The target is a nuclear transport factor 2 family protein from Novosphingobium, possibly just one domain of it. Its site combines a helical stretch with neighbouring loops and strands, and the binder is a nanobody. All structures and binding outcomes here are predictions, with no laboratory measurement behind them.

Target sequence: MRLTWQTLRDRAELLDCLTRYAQGVDQRSWPLYDSAFHESAQVEVPGYMDAALSFVAFREMLASTFDALRLSGQHLLGNMRAEIDGDSARTVTEFLATTLEQAEGGSLREVTPGLYIDDFRRIDGEWRIVRHAIVRKAADGAVIPFASPIADAVRATLATDWLAVAASH

Starting nanobody: QVQLVESGGGLVQAGGSLRLSCTASGRGFDRLDKAWFRQAPGKEREFLATVNAIGGRTYYMDSVKGRFTISRDKGKNTVYLQMDSLKPEDTAVYYCTAFKFGPFFYVYWGQGTQVTVSS

Here is the predicted structure of the unmutated complex.
Amino acid sequence: MRLTWQTLRDRAELLDCLTRYAQGVDQRSWPLYDSAFHESAQVEVPGYMDAALSFVAFREMLASTFDALRLSGQHLLGNMRAEIDGDSARTVTEFLATTLEQAEGGSLREVTPGLYIDDFRRIDGEWRIVRHAIVRKAADGAVIPFASPIADAVRATLATDWLAVAASH
Amino acid sequence: QVQLVESGGGLVQAGGSLRLSCTASGRGFDRLDKAWFRQAPGKEREFLATVNAIGGRTYYMDSVKGRFTISRDKGKNTVYLQMDSLKPEDTAVYYCTAFKFGPFFYVYWGQGTQVTVSS
């Protein structure tokens, strides 16, 4: 990607959009979460989920699970790579999520590294996520062999035609 | 691997009741949160209700609160959706879901059962 003043502003706005997602989840601020997404957006968890969910369905399942389990979490985002073509973009962002979960015998703190692979559309001057893929690199508290389908899911997710996906929104 | 089978769907008159069942095979179903979704023709899949695995706490969307009740049996291999005061707007395919959104992501879907509410 060639850096220009426009692409620098676009990169900042793309990171802000991902930040609103992450803080929306962490703070259970569903208006903030919603502000990151296009109305038709889909969420995927390759290798872990059989089908994509609308961002609204994903929100409701997060709200149910985390409220009921008294989870707390913090997502740190970094190392964002962006490809931008007009009003379409793809980012690959590393995340590190820390959660505190009630468990038998006390509290369990977990750290989850992974990747967000996101497709965006800019509409009315605002970038919004149209596809959010969550690619986990390791299980919390356990070692998942990378000879598993996770590496294949990463490659398949990156192979999708993000310009065609963005254009359809 | 968890496999889910829904039953109890069918045709019912407006104002009537149905009870949906979802029975699991495989290990670990009792440790997963359970949910019901529905999908009407031409619409997105809609979350309805959930019961968590640990405390048995329930959560309902406003559109069904007071009319629908999610529950599970003592063996924890079956989850139910009791649907009362049914309306034609409740016509949809109903899906059972078993899930955990924590350190591990698990989401299992049943094949769905048709519910049709006539006027």
């Amino acid at each position: 990607m060639r850096l220009t003043w426009q692409t620098l502003r676009d990169r900042a706005e793309l990171l802000d959009c991902l930040t609103r997602y992450a803080q929306g989840v962490d703070q259970r601020s569903w208006p903030l979460y919603d502000s990151a997404f296009h109305e038709s957006a889909q969420v995927e968890v390759p290798g872990y989920m059989d089908a994509a969910l609308s961002f609204v369905a994903f929100r409701e399942m997060l709200a149910s699970t985390f409220d009921a389990l008294r989870l707390s979490g913090q997502h740190l985002l970094g190392n964002m790579r962006a490809e931008i073509d007009g009003d379409s973009a793809r980012t690959v962002t590393e995340f590190l999520a820390t959660t505190l979960e009630q468990a038998e015998g006390g509290s369990l703190r977990e750290v989850t590294p992974g990747l967000y692979i996101d497709d965006f559309r800019r509409i009315d001057g605002e970038w919004r996520i149209v596809r959010h893929a969550i690619v986990r690199k390791a299980a919390d508290g356990a070692v998942i062999p990378f000879a598993s389908p996770i590496a294949d899911a990463v490659r398949a997710t990156l192979a999708t035609d993000w310009l065609a996906v963005a254009a359809s929104h | 691997q968890v496999q889910l089978v829904e039953s109890g769907g069918g045709l019912v008159q407006a104002g009537g009741s149905l009870r949906l069942s979802c029975t699991a095979s495989g290990r670990g179903f009792d440790r997963l949160d359970k949910a019901w979704f529905r999908q009407a023709p031409g619409k997105e899949r809609e979350f309805l209700a959930t019961v968590n695995a640990i405390g048995g706490r329930t959560y309902y969307m406003d559109s069904v609160k007071g009319r629908f009740t999610i529950s599970r049996d003592k063996g924890k291999n079956t989850v139910y959706l009791q649907m009362d005061s049914l309306k034609p707007e409740d016509t949809a395919v109903y899906y059972c879901t078993a899930f955990k959104f924590g350190p591990f992501f698990y989401v299992y879907w049943g094949q769905g059962t048709q519910v049709t509410v006539s006027s």

Residues are numbered sequentially along each chain, rather than by an antibody scheme.

## Round 1: D33S

What does D33S do in the binder's CDR1, where Asp33 only grazes target Thr65? It is predicted to boost binding greatly and becomes the working design. Ser33 hydrogen-bonds to target Ser64, and the pose shifts, bringing binder Lys100 against target Leu69 while some other contacts lapse. A small hydroxyl probably fits beside the helix better than a carboxylate.

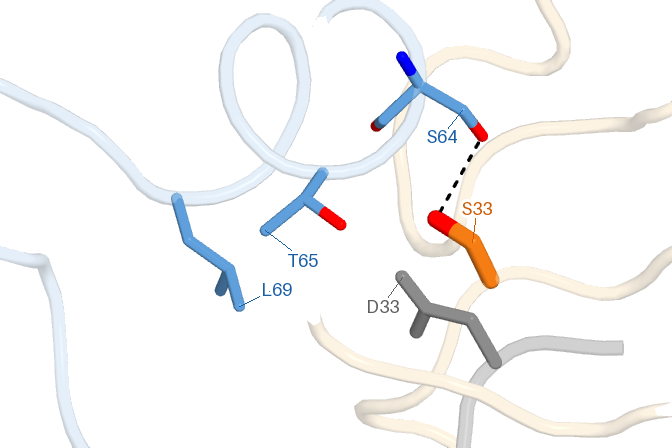
D33S near target Ser64 and Thr65, with the old side chain gray, the new one orange and target residues blue. Here and below, any dashes link polar atoms that lie close in one sampled model; only those that persist from model to model count as bonds in the text.

## Round 2: F99H

How does F99H fare in CDR3, where Phe99 rests against target Met61 and Ser64? The replacement is predicted to diminish binding sharply. No reliable pose emerges; histidine's smaller, polar ring is probably a poor partner for methionine.

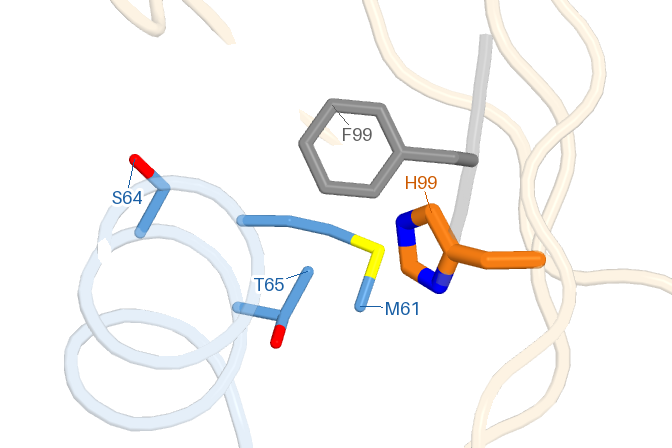
F99H beside target Met61, Ser64 and Thr65.

## Round 3: F105A

What follows from F105A, at a CDR3 ring lying against target Val45, Tyr48, Phe58 and Arg136? Predicted binding diminishes steeply, and the binder cannot be placed with confidence. A methyl group likely leaves this largely hydrophobic patch uncovered.

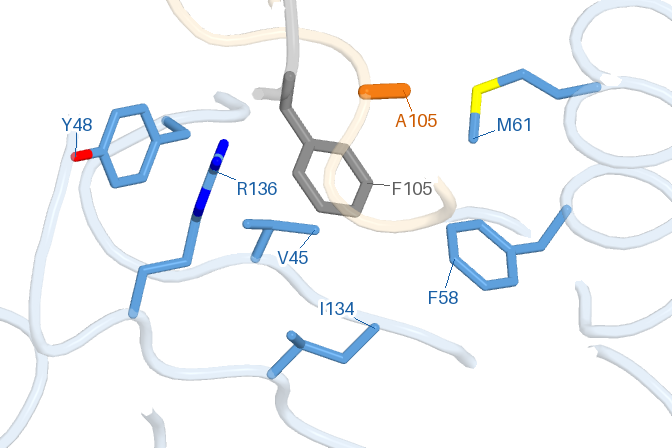
F105A with target Val45, Tyr48, Phe58 and Arg136.

## Round 4: F101Y

CDR3's Phe101 nestles among target Met49, Leu53, Phe58, Met61 and Leu62, its backbone hydrogen-bonded to Thr65, so what does F101Y do? It is expected to diminish binding greatly. The pose becomes uncertain, perhaps because these nonpolar neighbours offer a hydroxyl neither room nor a partner.

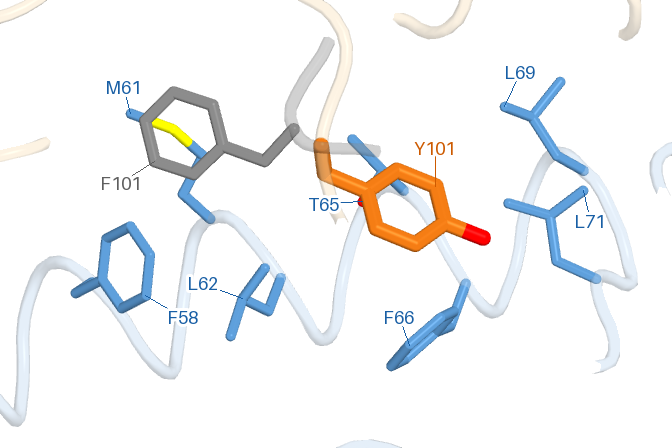
F101Y among target Phe58, Met61 and Leu62.

## Round 5: P103N

What about P103N, where CDR3's Pro103 touches target Glu110 and makes a backbone hydrogen bond to Arg136? This is predicted to boost binding and joins the working design. Asn103 keeps both contacts and adds a hydrogen bond to target Thr99. The gain may owe more to lifting proline's constraint on the loop than to that bond.

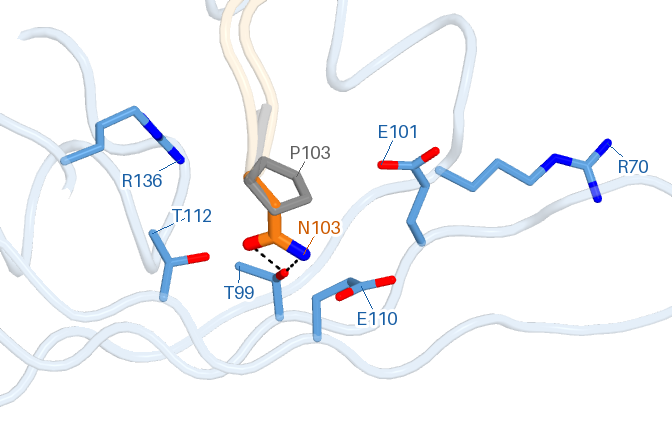
P103N near target Thr99, Glu110 and Arg136.

## Round 6: S33N

How does S33N affect CDR1, where Ser33 hydrogen-bonds to target Ser64? Modelled binding diminishes greatly. Asn33 bonds to target Thr65 instead, and binder Arg57, Tyr59 and Phe99 each lose a helix contact. Asparagine, like the original aspartate, may be too bulky here.

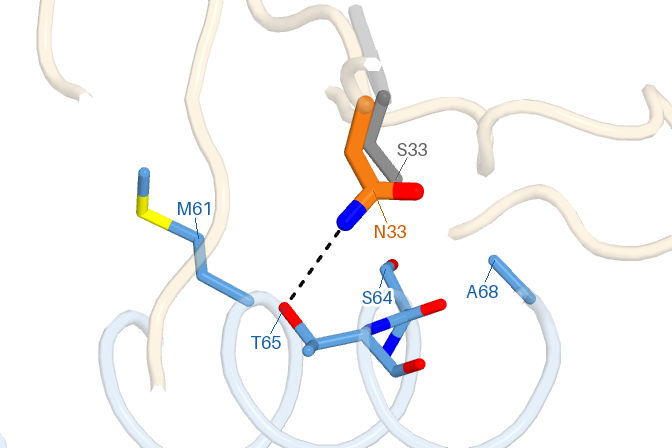
S33N beside target Ser64 and Thr65.

## Round 7: G102R

What happens with G102R, where CDR3's Gly102 brushes target Thr65, Leu71 and Arg136? The replacement is predicted to diminish binding severely, leaving no dependable pose. A long, positive side chain could crowd the site or repel target Arg136, and the turn may need glycine's flexibility.

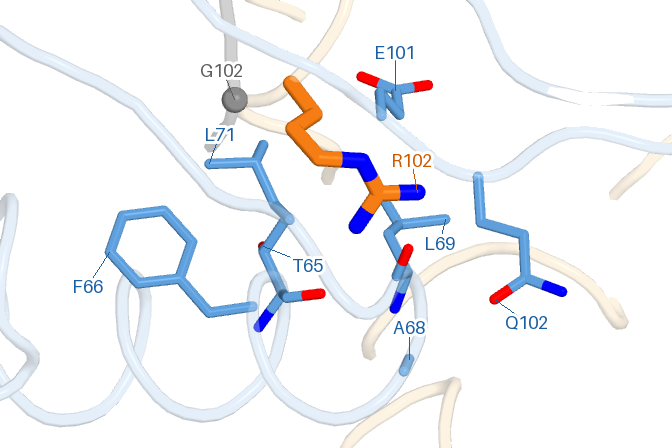
G102R laid onto the earlier pose, near target Thr65, Leu69 and Leu71.

## Round 8: V51L

What does V51L change in CDR2, where Val51 has only a glancing contact with target Ser64? It is predicted to diminish binding greatly. Leu51 makes no lasting target contact, the pose shifts, and binder Ser33 loses its hydrogen bond to Ser64. The effect seems indirect, perhaps through altered support for CDR2.

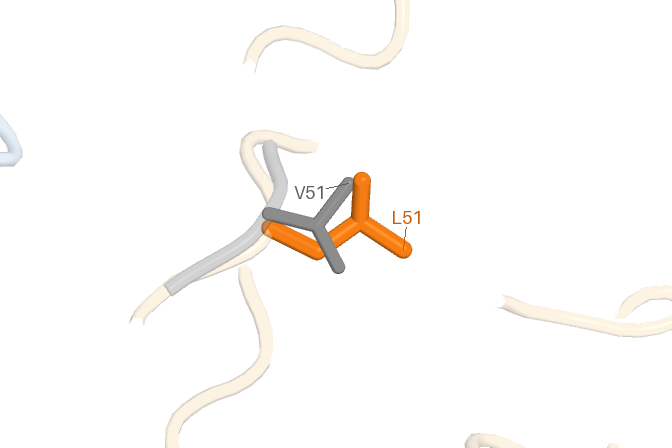
V51L, with the old binder laid onto the new pose and no target residue close enough to draw.

## Round 9: F101N

How does F101N fare, given that binder Phe101 sits in the cluster around target Met49, Phe58 and Met61? Predicted binding diminishes drastically, and no convincing pose is found. A small, polar amide probably cannot replace the ring's hydrophobic packing.

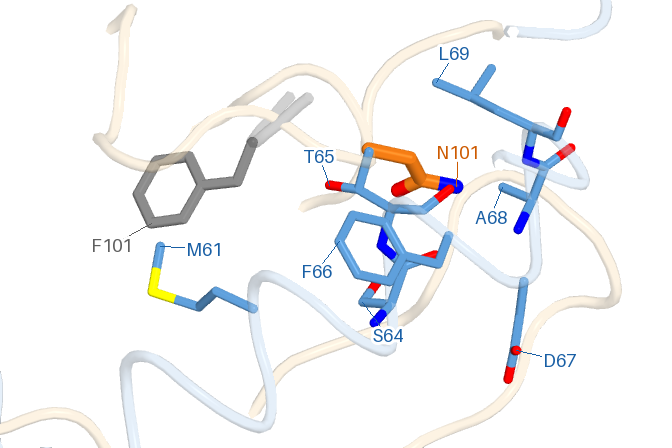
F101N laid onto the earlier pose, near target Met61, Thr65 and Phe66.

## Round 10: F101W

And F101W, which puts a larger ring where binder Phe101 meets target Phe58, Met61 and Leu62? It is expected to diminish binding greatly, with the binder's placement unresolved. Aromatic character is apparently not enough, and the indole may overfill the space.

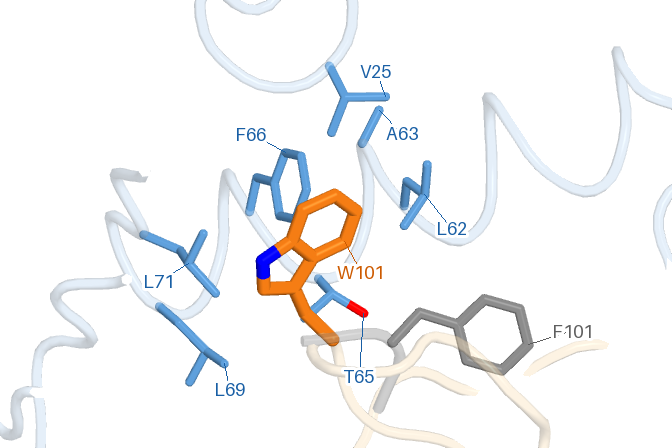
F101W laid onto the earlier pose, near target Leu62, Thr65 and Phe66.

## Round 11: F101Y

What does F101Y do now that the binder carries Asn103, with Phe101 still against target Phe58, Met61 and Leu62? Again it is predicted to diminish binding sharply, without a trustworthy pose. Smaller, larger and hydroxyl-bearing side chains all fall short, suggesting a close fit to phenylalanine.

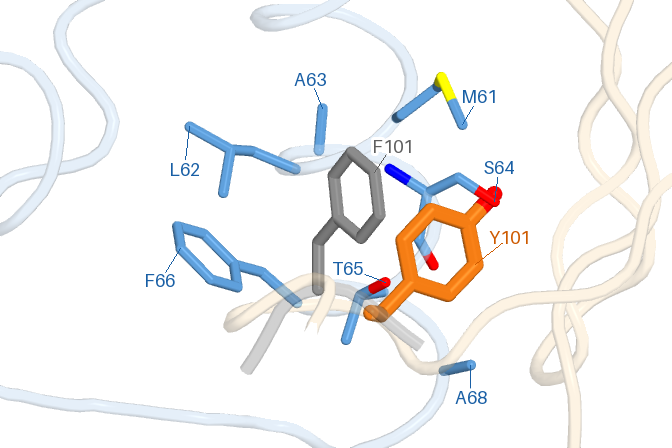
F101Y laid onto the earlier pose, near target Met61, Leu62 and Thr65.

## Round 12: N103D

What comes of N103D, where binder Asn103 touches target Glu110 and hydrogen-bonds to Thr99 and, through its backbone, Arg136? Computed binding diminishes greatly, and the pose is unsettled. Aspartate has nearly the same shape, so its negative charge beside target Glu110 is the likely cause.

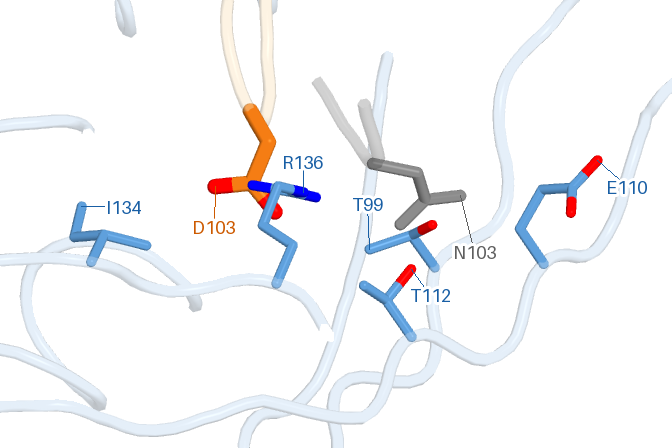
N103D laid onto the earlier pose, near target Thr99, Glu110 and Arg136.

## Round 13: F105P

How does F105P play out, with binder Phe105 covering target Val45, Tyr48, Phe58 and Arg136? It is predicted to diminish binding steeply, and no firm pose results. Proline probably lacks the reach to cover this patch and may also distort CDR3.

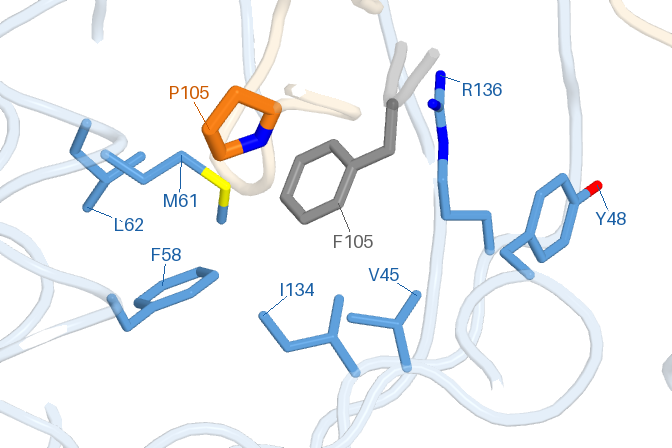
F105P with target Val45, Tyr48, Phe58 and Arg136.

## Round 14: R57L

What does R57L do in CDR2, where Arg57 lies against target Ala63 and forms salt bridges with Glu60 and Asp67? Binding is expected to diminish greatly. The binder has no clear placement, plausibly because leucine cannot pair with either acid.

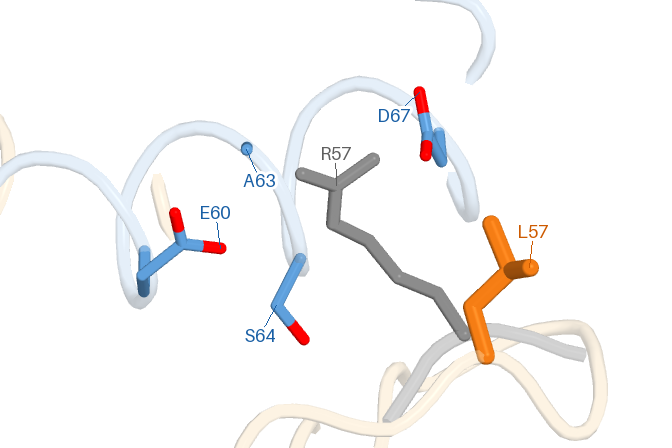
R57L laid onto the earlier pose, near target Glu60, Ala63 and Asp67.

## Round 15: N103G

What is the effect of N103G, which removes the binder side chain that meets target Thr99 and Glu110? It is predicted to boost binding, and the working design takes it on. Gly103 retains the backbone hydrogen bond to target Arg136, while target Glu110 gains a salt bridge from binder Lys100 and a backbone hydrogen bond from binder Phe104. The Thr99 bond is dispensable; extra room and flexibility seem to let neighbouring residues engage.

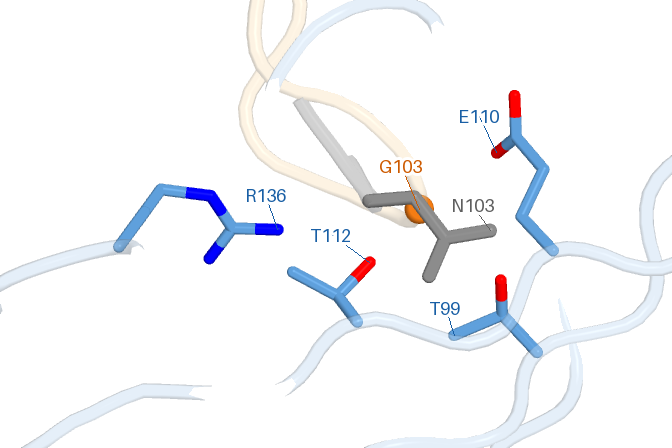
N103G near target Thr99, Glu110 and Arg136.

## Round 16: F105V

How does F105V fare, with binder Phe105 now against target Val45, Tyr48 and Arg136? Predicted binding diminishes greatly. Of those three, Val105 touches only Arg136; the pose shifts, and binder Arg57 loses its salt bridge to target Glu60. As with alanine and proline, the side chain appears too short.

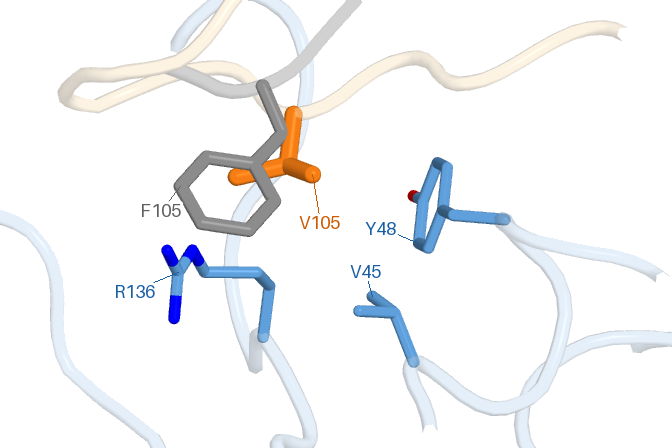
F105V with target Val45, Tyr48 and Arg136.

## Round 17: F104G

What about F104G, where CDR3's Phe104 lies against target Glu110, Asp140 and Gly141, its backbone hydrogen-bonded to Glu110? This is predicted to diminish binding, though less severely than the other losses. The backbone bond survives, but the ring's packing goes, as does binder Lys100's salt bridge to Glu110. The ring probably helps steady the loop.

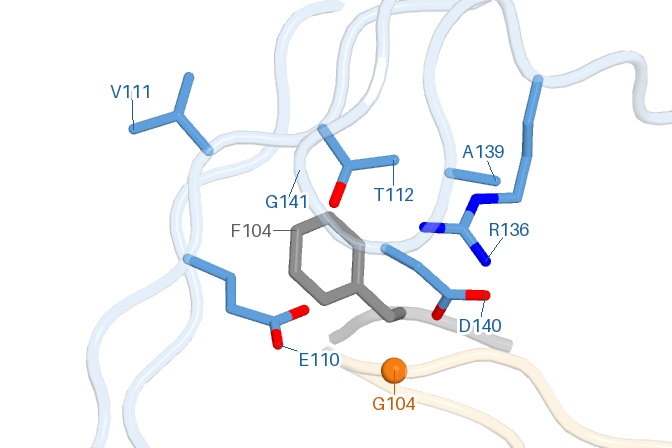
F104G near target Glu110, Asp140 and Gly141.

## Round 18: F99H

What does F99H do in the current working design, where binder Phe99 rests on target Met61? Once more, modelled binding diminishes sharply and no reliable pose emerges. The methionine seems to favor a nonpolar ring in both backgrounds.

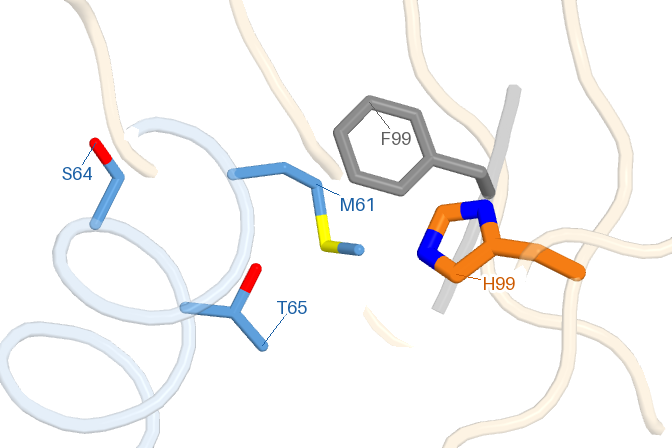
F99H beside target Met61, Ser64 and Thr65.

## The resulting design

Which design comes out best? It is the one from round 15, carrying D33S+P103G relative to the start. These replacements together are predicted to boost binding greatly, and the modelled interface is confident.

Final nanobody: QVQLVESGGGLVQAGGSLRLSCTASGRGFDRLSKAWFRQAPGKEREFLATVNAIGGRTYYMDSVKGRFTISRDKGKNTVYLQMDSLKPEDTAVYYCTAFKFGGFFYVYWGQGTQVTVSS

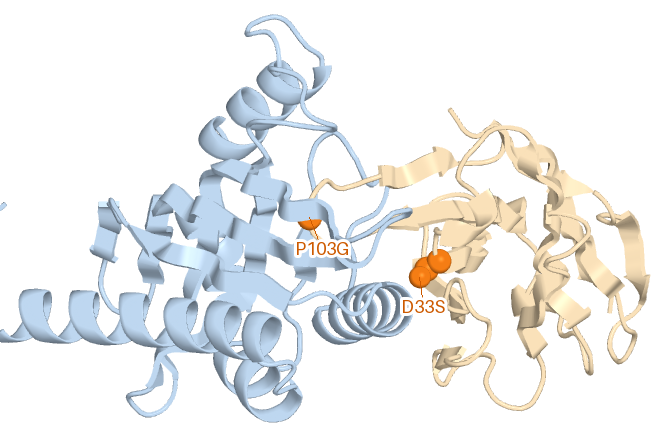
The final complex, with the target pale blue, the binder pale orange and side chains that differ from the start as orange spheres.

What does this target want from a binder? The predictions favor a hydrophobic CDR3 core: Phe99 on target Met61, Phe101 among target Met49, Phe58 and Met61, and Phe105 across target Val45, Tyr48 and Arg136. Binder Phe104 adds packing near target Asp140, and glycines at binder positions 102 and 103 suit the turn beside target Arg136. Along the helix, the models favor a small hydroxyl at binder position 33 for target Ser64, and a positive Arg57 for target Glu60 and Asp67.

They disfavor shrinking the CDR3 rings, making those at 99 and 101 more polar, or enlarging the one at 101. Extra bulk at binder positions 33, 51 and 102 also fares poorly, as does a negative charge at binder position 103 beside target Glu110.